Editing a minibinder against Nostoc punctiforme UreE

The target is urease accessory protein UreE from Nostoc punctiforme.

Target sequence: MLTFTQLKPPNGDATVTFTLALTAEERTRSRHRFETEDGKVVFLHLPRGTVLHDGDILLEETHNSLIRIIAKPELVVTAFAQTPLLLLRAAYHLGNRHVPVEITPTYLRFSSDSVLRAMLEQLGLEVKEEILPFQPELGAYGQHHHAH

Starting binder sequence: EEEELRRLRRRGEKYLRILVTREKFRFLKKNAKSIEKLEDARELFEKAKKLVEEYFKEKGKKPSEERISANAKVIAFYYQLKRLERRRRRRRQ

Predicted complex (target, then binder):
Amino acid sequence: MLTFTQLKPPNGDATVTFTLALTAEERTRSRHRFETEDGKVVFLHLPRGTVLHDGDILLEETHNSLIRIIAKPELVVTAFAQTPLLLLRAAYHLGNRHVPVEITPTYLRFSSDSVLRAMLEQLGLEVKEEILPFQPELGAYGQHHHAH
Amino acid sequence: EEEELRRLRRRGEKYLRILVTREKFRFLKKNAKSIEKLEDARELFEKAKKLVEEYFKEKGKKPSEERISANAKVIAFYYQLKRLERRRRRRRQ
Repeated sequence: MLTFTQLKPPNGDATVTFTLALTAEERTRSRHRFETEDGKVVFLHLPRGTVLHDGDILLEETHNSLIRIIAKPELVVTAFAQTPLLLLRAAYHLGNRHVPVEITPTYLRFSSDSVLRAMLEQLGLEVKEEILPFQPELGAYGQHHHAH
Repeated sequence: EEEELRRLRRRGEKYLRILVTREKFRFLKKNAKSIEKLEDARELFEKAKKLVEEYFKEKGKKPSEERISANAKVIAFYYQLKRLERRRRRRRQ
């Protein structure tokens, strides 16, 4: 019944009515029905293409409720490389396969997948499986279309 | 590395307090010895699922597999962080 329509800046001190834990993939679903940990059904109706981040605050359409988005821990692979070039090559291969990936100067992180893990090991990266929240790189399409 | 551990630690306790009820948290701490030293993330996750199943069974509830899995990931995340915290303390000596 509750519909959240406005994204507000993150505010760790805000008093919120609900908390919604979402995986990285779920945080890309700007118009979707979700269930909170305590069983409440909530609806997101945000502008298409909105990507949510850990800590985002959403305002309900009648302005009576706030919901905080929490990045849900997930089974991920974190990959490290001995050289920047190898890390760049790994990011290229993951991107070529349309894998959502968190990219940093020192590691790549993506949803655990045994085939992708083996591919990166074969390329020479050190990989480890972890349970962490993560934030994939925003897609280039979000930067190219309509006043992005 | 040390900054990432600090960030993860703050997140872990916050996530548990937000995503896990006080009752569930007490159950986990009481029954955590089987998982608190596991290094393998998949094994930690699978054993955490068993703890969540036991919790819901004790409460007479039959949650979906998706809900069991979601709770187990939060628990596994927490104990993974506790393991990293213990390792950090040893290095400071």

All structures and binding changes here are computed predictions, not laboratory measurements.

Round 1. Q: The starting design is the first reference, and its Lys73, on helix 4, only grazes target Pro73, Glu74 and Ile131. Judge Lys73Trp: does predicted binding drop? A: No, it holds steady. The tryptophan rests against target Glu74, Leu75 and Ile131, but losses elsewhere, including binder Arg11's salt bridge to target Asp54, may offset the added packing. The reference stays.

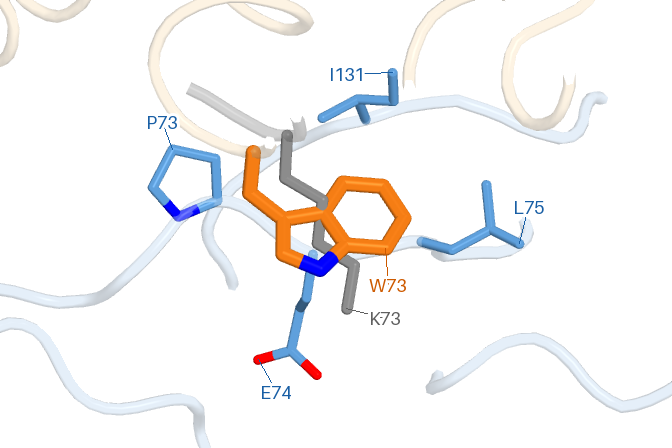
Lys73Trp, with the old side chain in gray, the new one in orange, and target Pro73, Glu74, Leu75 and Ile131 in blue. The close-ups each come from a single predicted structure, whose polar contacts are dashed; the text goes by what most predictions agree on, which may be fewer bonds.

Round 2. Q: Binder Ala76 and Gln80, on helix 4, both lie against target Ile131, and Gln80 hydrogen-bonds to its backbone. Does Ala76Phe+Gln80Tyr improve predicted binding? A: No, it is far worse, and the pair is discarded. The binder cannot be placed reliably, so its new contacts are unknown. Crowding by the rings or loss of the hydrogen bond could be responsible.

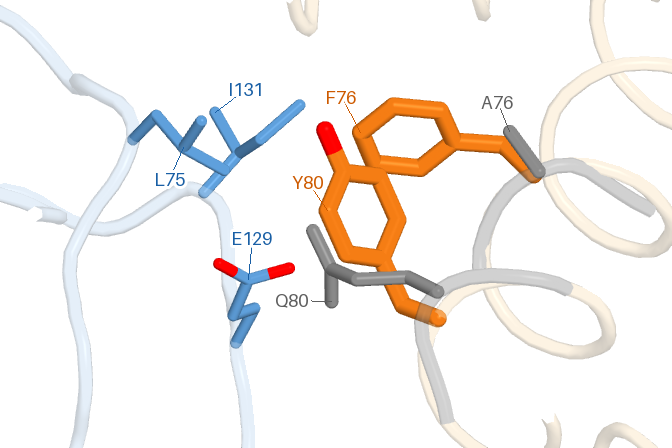
Ala76Phe+Gln80Tyr near target Leu75, Glu129 and Ile131, with the old binder laid onto the new pose.

Round 3. Q: What happens with Gln80Ser alone, replacing the binder glutamine that bonds to the backbone of target Ile131? A: Predicted binding gets much weaker, and Gln80 stays. Again no trustworthy pose emerges. Serine can form hydrogen bonds, but is probably too short to reproduce glutamine's reach and packing.

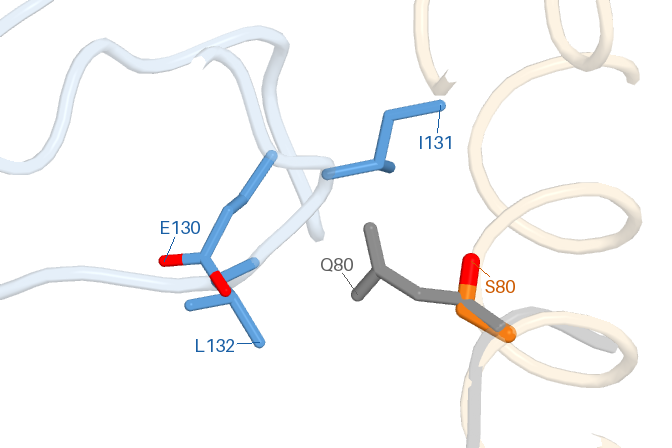
Gln80Ser with target Glu130, Ile131 and Leu132.

Round 4. Q: Binder Ala70, on helix 4, has no consistent target contact. Is Ala70Ser expected to make the binder stick better? A: Yes, predicted binding improves, and this becomes the reference. The new hydroxyl hydrogen-bonds to target Glu37 and Lys72, while binder Arg42 gains a bond to target Ser112. A small polar group plausibly suits these charged neighbours because it engages them without crowding.

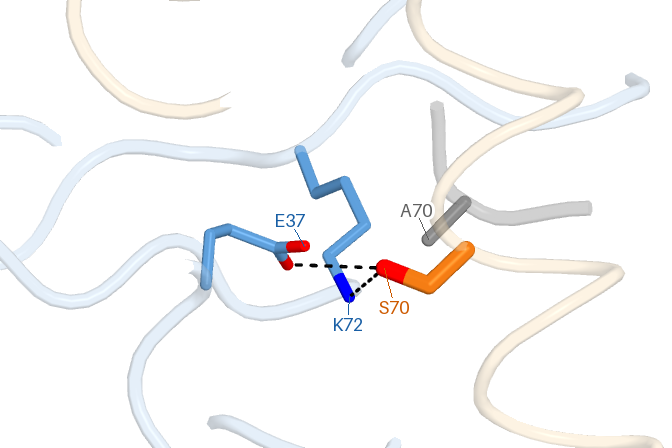
Ala70Ser with target Glu37 and Lys72.

Round 5. Q: On binder helix 4, Glu66 has no steady partner and Lys73 leans on target Glu74. Judge Glu66Gln+Lys73Trp: does modelled binding fall? A: No, it stays level, and neither edit is kept. Gln66 brushes target Glu26, Phe34 and Glu35, while Trp73 covers target Glu74, Leu75 and Ile131. Binder Ser70 loses its bond to target Glu37, so gains and losses may cancel.

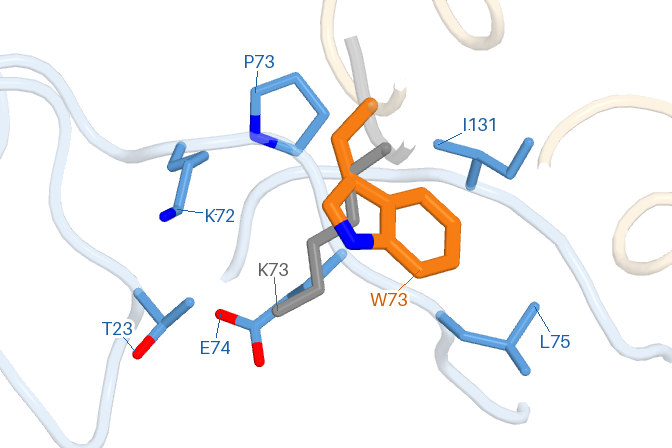
Lys73Trp with nearby target residues, including Glu74, Leu75 and Ile131.

Round 6. Q: With binder Ser70 in place and Lys73 against target Glu74, does Lys73Trp alone give better binding? A: No, predicted binding stays about the same, and the reference stands. The ring meets target Leu75 and Ile131 instead of Glu74. As in round 1, extra nonpolar contact here does not seem sufficient by itself.

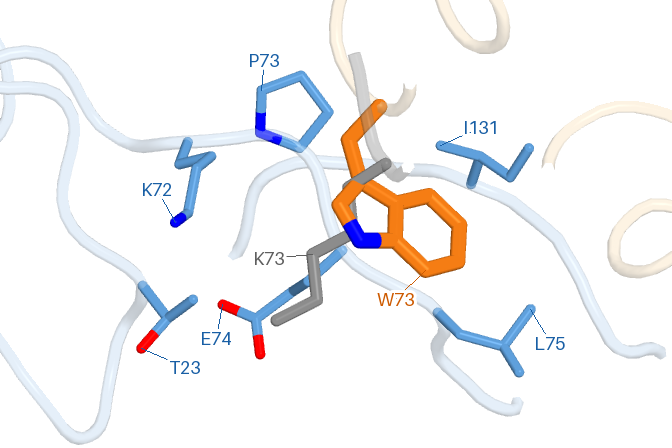
Lys73Trp beside target residues including Pro73, Glu74, Leu75 and Ile131.

Round 7. Q: Binder Lys73 touches target Glu74, while its helix 4 neighbour Val74 makes no lasting contact. What happens with Lys73Trp+Val74Ile? A: Predicted binding improves slightly, and both edits enter the reference. Trp73 lies across target Glu74, Leu75 and Ile131, and Ile74 just reaches target Ala21 and Pro73. Comparison with round 6 suggests that isoleucine supplies the small gain, at least beside tryptophan, perhaps by filling a little more space.

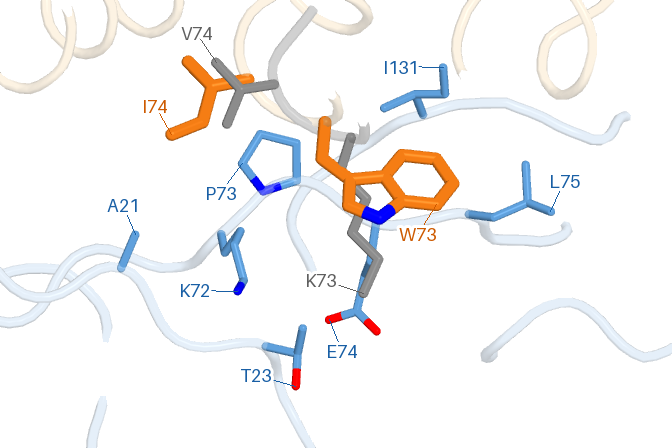
Lys73Trp+Val74Ile with target residues including Ala21, Pro73, Glu74, Leu75 and Ile131.

Round 8. Q: Binder Ile18, on helix 1, sits against target Thr19 and Ile70. Does Ile18Val make the binder stick better? A: No, computed binding stays roughly where it was. Valine keeps both partners, so the extra carbon appears dispensable. The reference retains Ile18.

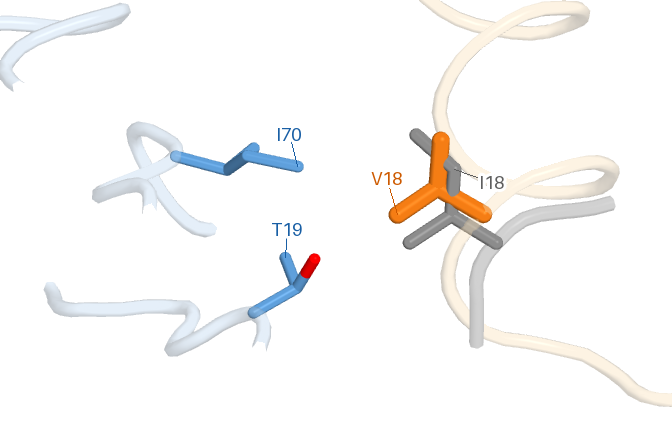
Ile18Val with target Thr19 and Ile70.

Round 9. Q: Binder Ser70 hydrogen-bonds to target Glu37 and Lys72. Judge the reversal Ser70Ala: does predicted binding drop? A: No, it holds steady, although alanine only skims those residues. The hydroxyl that helps in round 4 seems less important with binder Trp73 and Ile74 present, a reminder that an edit's value can depend on its neighbours. Ser70 stays.

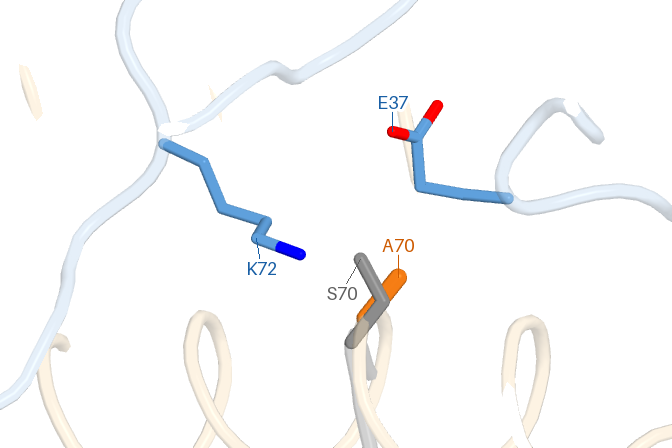
Ser70Ala with target Glu37 and Lys72.

Round 10. Q: Binder Leu8, on helix 1, nestles against target Leu132. Does Leu8Glu raise predicted binding? A: No, it falls sharply, and the edit is dropped. The complex has no dependable arrangement to inspect. A likely cause is the cost of stripping water from a carboxylate to set it against a nonpolar side chain.

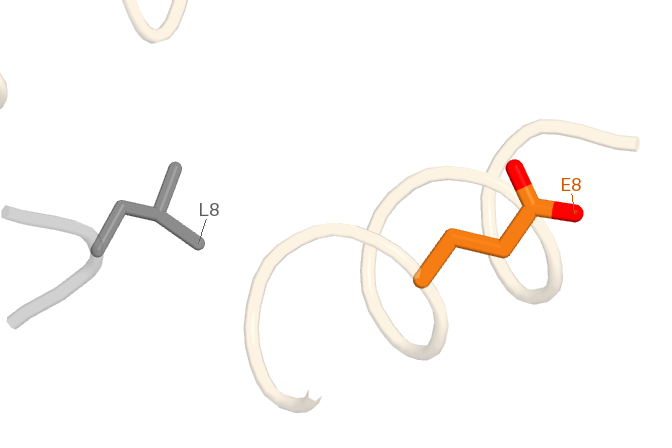
Leu8Glu, with the old binder laid onto the new pose and no target residue close enough to draw.

Round 11. Q: Binder Arg11, on helix 1, forms a salt bridge with target Asp54 and touches Pro133; binder Ile74 grazes target Ala21 and Pro73. What follows from Arg11Tyr+Ile74Trp? A: Predicted binding is roughly unchanged, and the reference stands. Tyr11 hydrogen-bonds to target Asp54 and the Ala71 backbone. Trp74 contacts target Ala21, Ile70, Lys72 and Pro73 and bonds to Glu37. However, binder Tyr15 loses its own bond to that backbone and binder Leu8 leaves target Leu132, so the rings may merely trade old contacts for new.

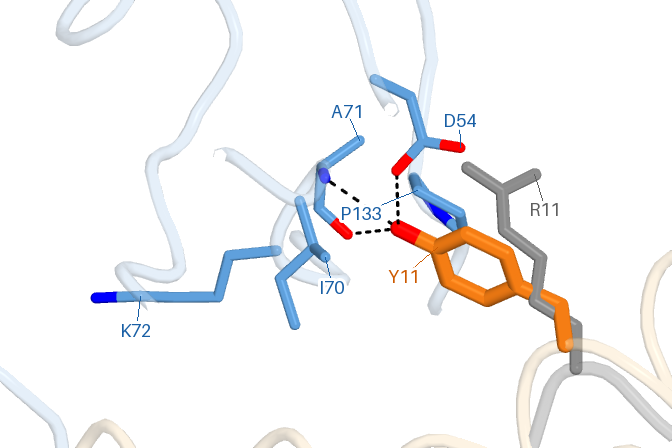
Arg11Tyr with target residues including Asp54, Ala71 and Pro133.

Round 12. Q: Arg11Gln removes the binder charge paired with target Asp54. Would the binder hold on better? A: No, modelled binding remains about level, and Arg11 stays. Glutamine makes only glancing contact with target Asp54 and Pro133, which suggests that the salt bridge adds little net benefit.

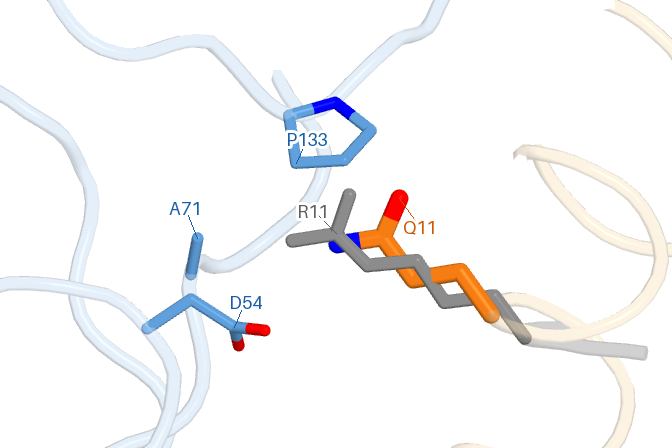
Arg11Gln with target Asp54, Ala71 and Pro133.

Round 13. Q: Binder Phe77, on helix 4, sits among target Pro73, Ile131, Leu132 and Pro133. Judge Phe77Trp: does predicted binding decline? A: No, it holds. Tryptophan keeps the same partners, so this nonpolar patch apparently accepts either ring. Binder Leu8 loses target Leu132 and binder Tyr15 loses its backbone bond, perhaps cancelling any benefit of size. Phe77 remains.

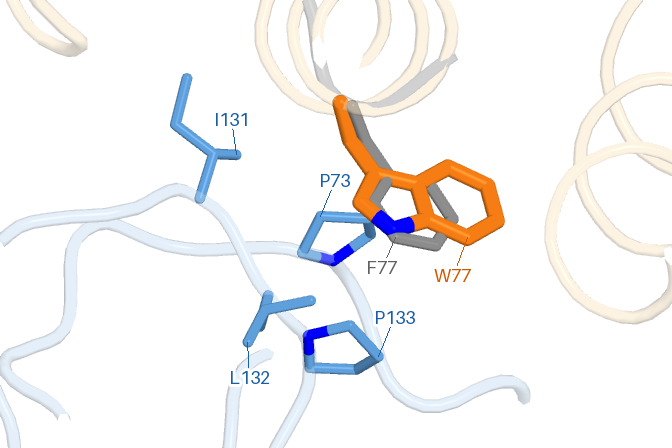
Phe77Trp with target Pro73, Ile131, Leu132 and Pro133.

Round 14. Q: Binder Ser70 links target Glu37 and Lys72 through hydrogen bonds. Does Ser70Glu bind better? A: No, predicted binding is far worse, and serine is retained. Glutamate loses both bonds and presses against target Ala21 and Glu37, while binder Leu8 and Arg11 lose contacts. Since alanine is tolerated, the likely trouble is added bulk and negative charge beside target Glu37.

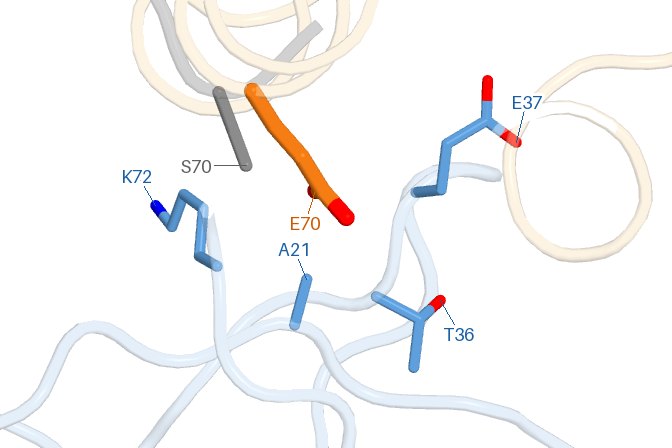
Ser70Glu with target Ala21, Thr36, Glu37 and Lys72.

Round 15. Q: Binder Arg42, on helix 3, rests on target Leu75 and forms a salt bridge with Glu129. What does Arg42Lys do to binding? A: Very little in the prediction, so the reference stays. Lysine keeps the contact with target Leu75 but loses the bridge, suggesting that this charge pair is also dispensable.

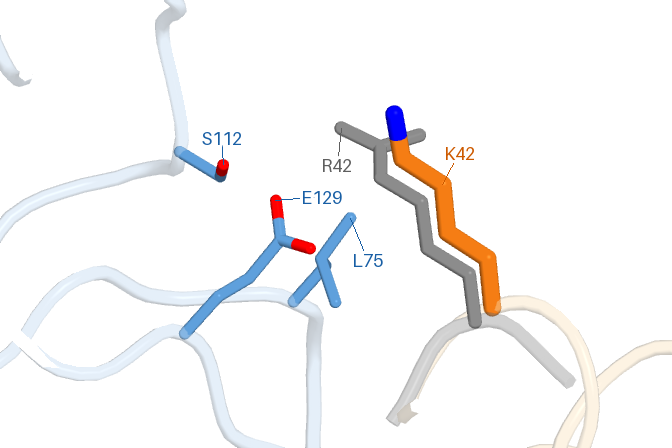
Arg42Lys with target Leu75, Ser112 and Glu129.

Round 16. Q: Arg11Asn shortens the binder side chain that reaches target Asp54 and Pro133. Does it help the binder stick? A: No, predicted binding stays roughly where it was, and the edit is not kept. Asparagine scarcely reaches target Pro133 and forms no salt bridge, reinforcing the inference from round 12.

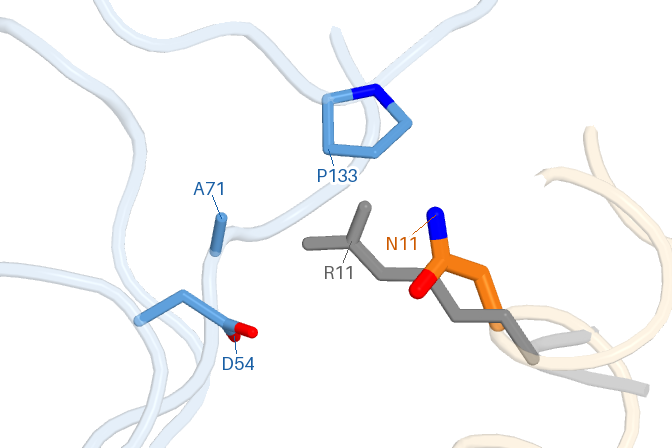
Arg11Asn with target Asp54, Ala71 and Pro133.

Round 17. Q: Binder Leu8 lies against target Leu132. Judge Leu8Val: does predicted binding drop? A: Yes, it drops, and leucine stays. Valine meets target Pro133 instead, and binder Tyr15 loses its contact with target Pro73 and its bond to the Ala71 backbone. Together with round 10, this suggests that the position needs leucine's reach as well as its nonpolar character.

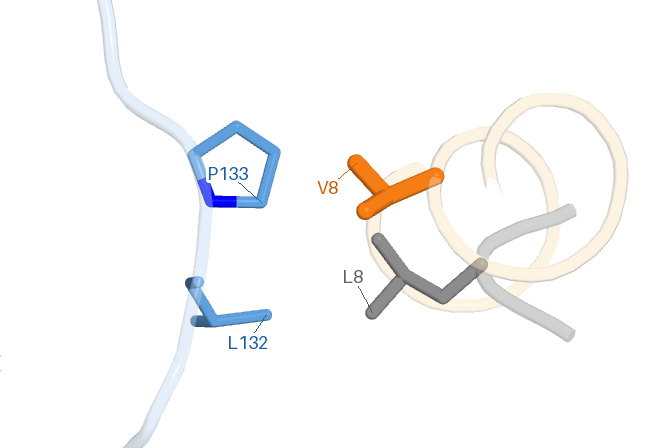
Leu8Val with target Leu132 and Pro133.

Round 18. Q: Binder Arg11 engages target Asp54 and Pro133, and binder Ile74 brushes target Ala21 and Pro73. Does Arg11Lys+Ile74Val improve binding? A: No, predicted binding is worse, and the pair is rejected. Lys11 keeps the salt bridge but loses target Pro133, while Val74 grazes only target Pro73. Binder Leu8 also loses target Leu132. Round 7 and the tolerance at binder position 11 make valine a suspect, but these edits are not separated here.

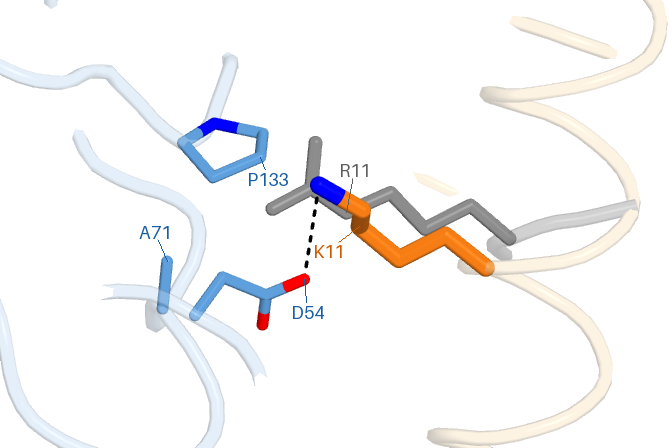
Arg11Lys with target Asp54, Ala71 and Pro133.

Round 19. Q: Binder Leu28, on helix 2, has no persistent target contact. What happens with Leu28Val? A: Predicted binding improves, and this becomes the reference. Valine has no steady target partner either, so the contacts do not explain the gain. An effect on the binder's own helix packing is possible but unproven.

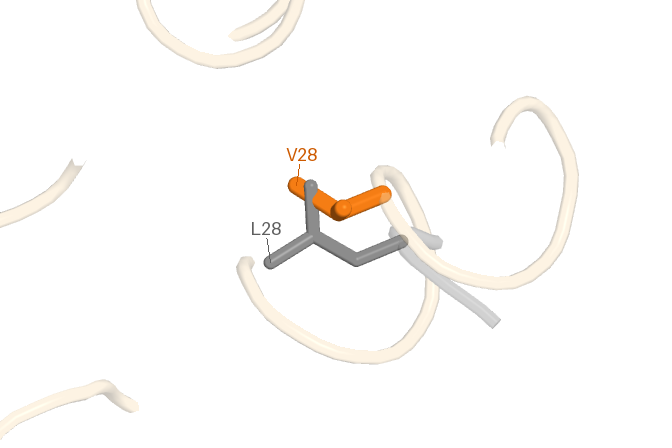
Leu28Val, with no target residue close enough to draw.

The best design overall is Leu28Val+Ala70Ser+Lys73Trp+Val74Ile. It is predicted to bind far better than the start, with a confidently modelled interface.

Final binder sequence: EEEELRRLRRRGEKYLRILVTREKFRFVKKNAKSIEKLEDARELFEKAKKLVEEYFKEKGKKPSEERISSNAWIIAFYYQLKRLERRRRRRRQ

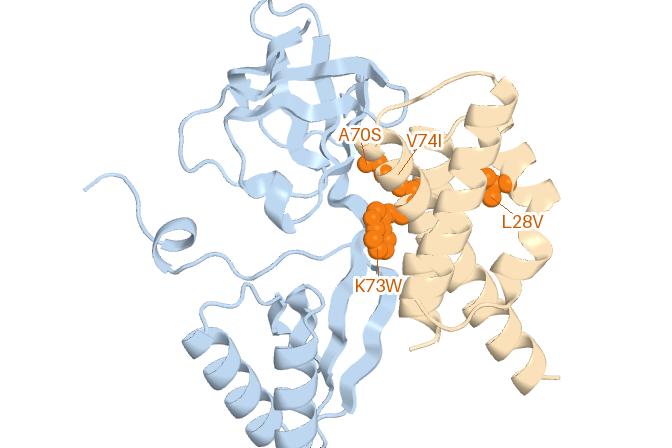
The whole final complex, with the target in pale blue, the binder in pale orange and side chains that differ from the start as orange spheres.

What does this target want from a binder? The predictions favor nonpolar cover for target Pro73, Ile131, Leu132 and Pro133, supplied by binder Leu8 and an aromatic ring at position 77. They also favor keeping binder Gln80, which bonds to the backbone of target Ile131. Binder Tyr15 makes a similar bond to target Ala71, though it is never itself edited.

Along binder helix 4, the predictions favor a small residue at position 70, such as serine, facing target Glu37 and Lys72, and slightly favor Ile74 alongside Trp73. Valine is preferred to leucine at binder position 28, despite lacking steady target contact. Binder positions 11, 18 and 42 are more forgiving, and the salt bridges to target Asp54 and Glu129 each appear optional.

The binder changes to avoid, by these predictions, are glutamate or the shorter valine at position 8, glutamate at 70, serine at 80, large rings at 76 and 80 together, and Lys11 combined with Val74. Bigger side chains that add contacts while displacing existing ones tend to bring no predicted gain.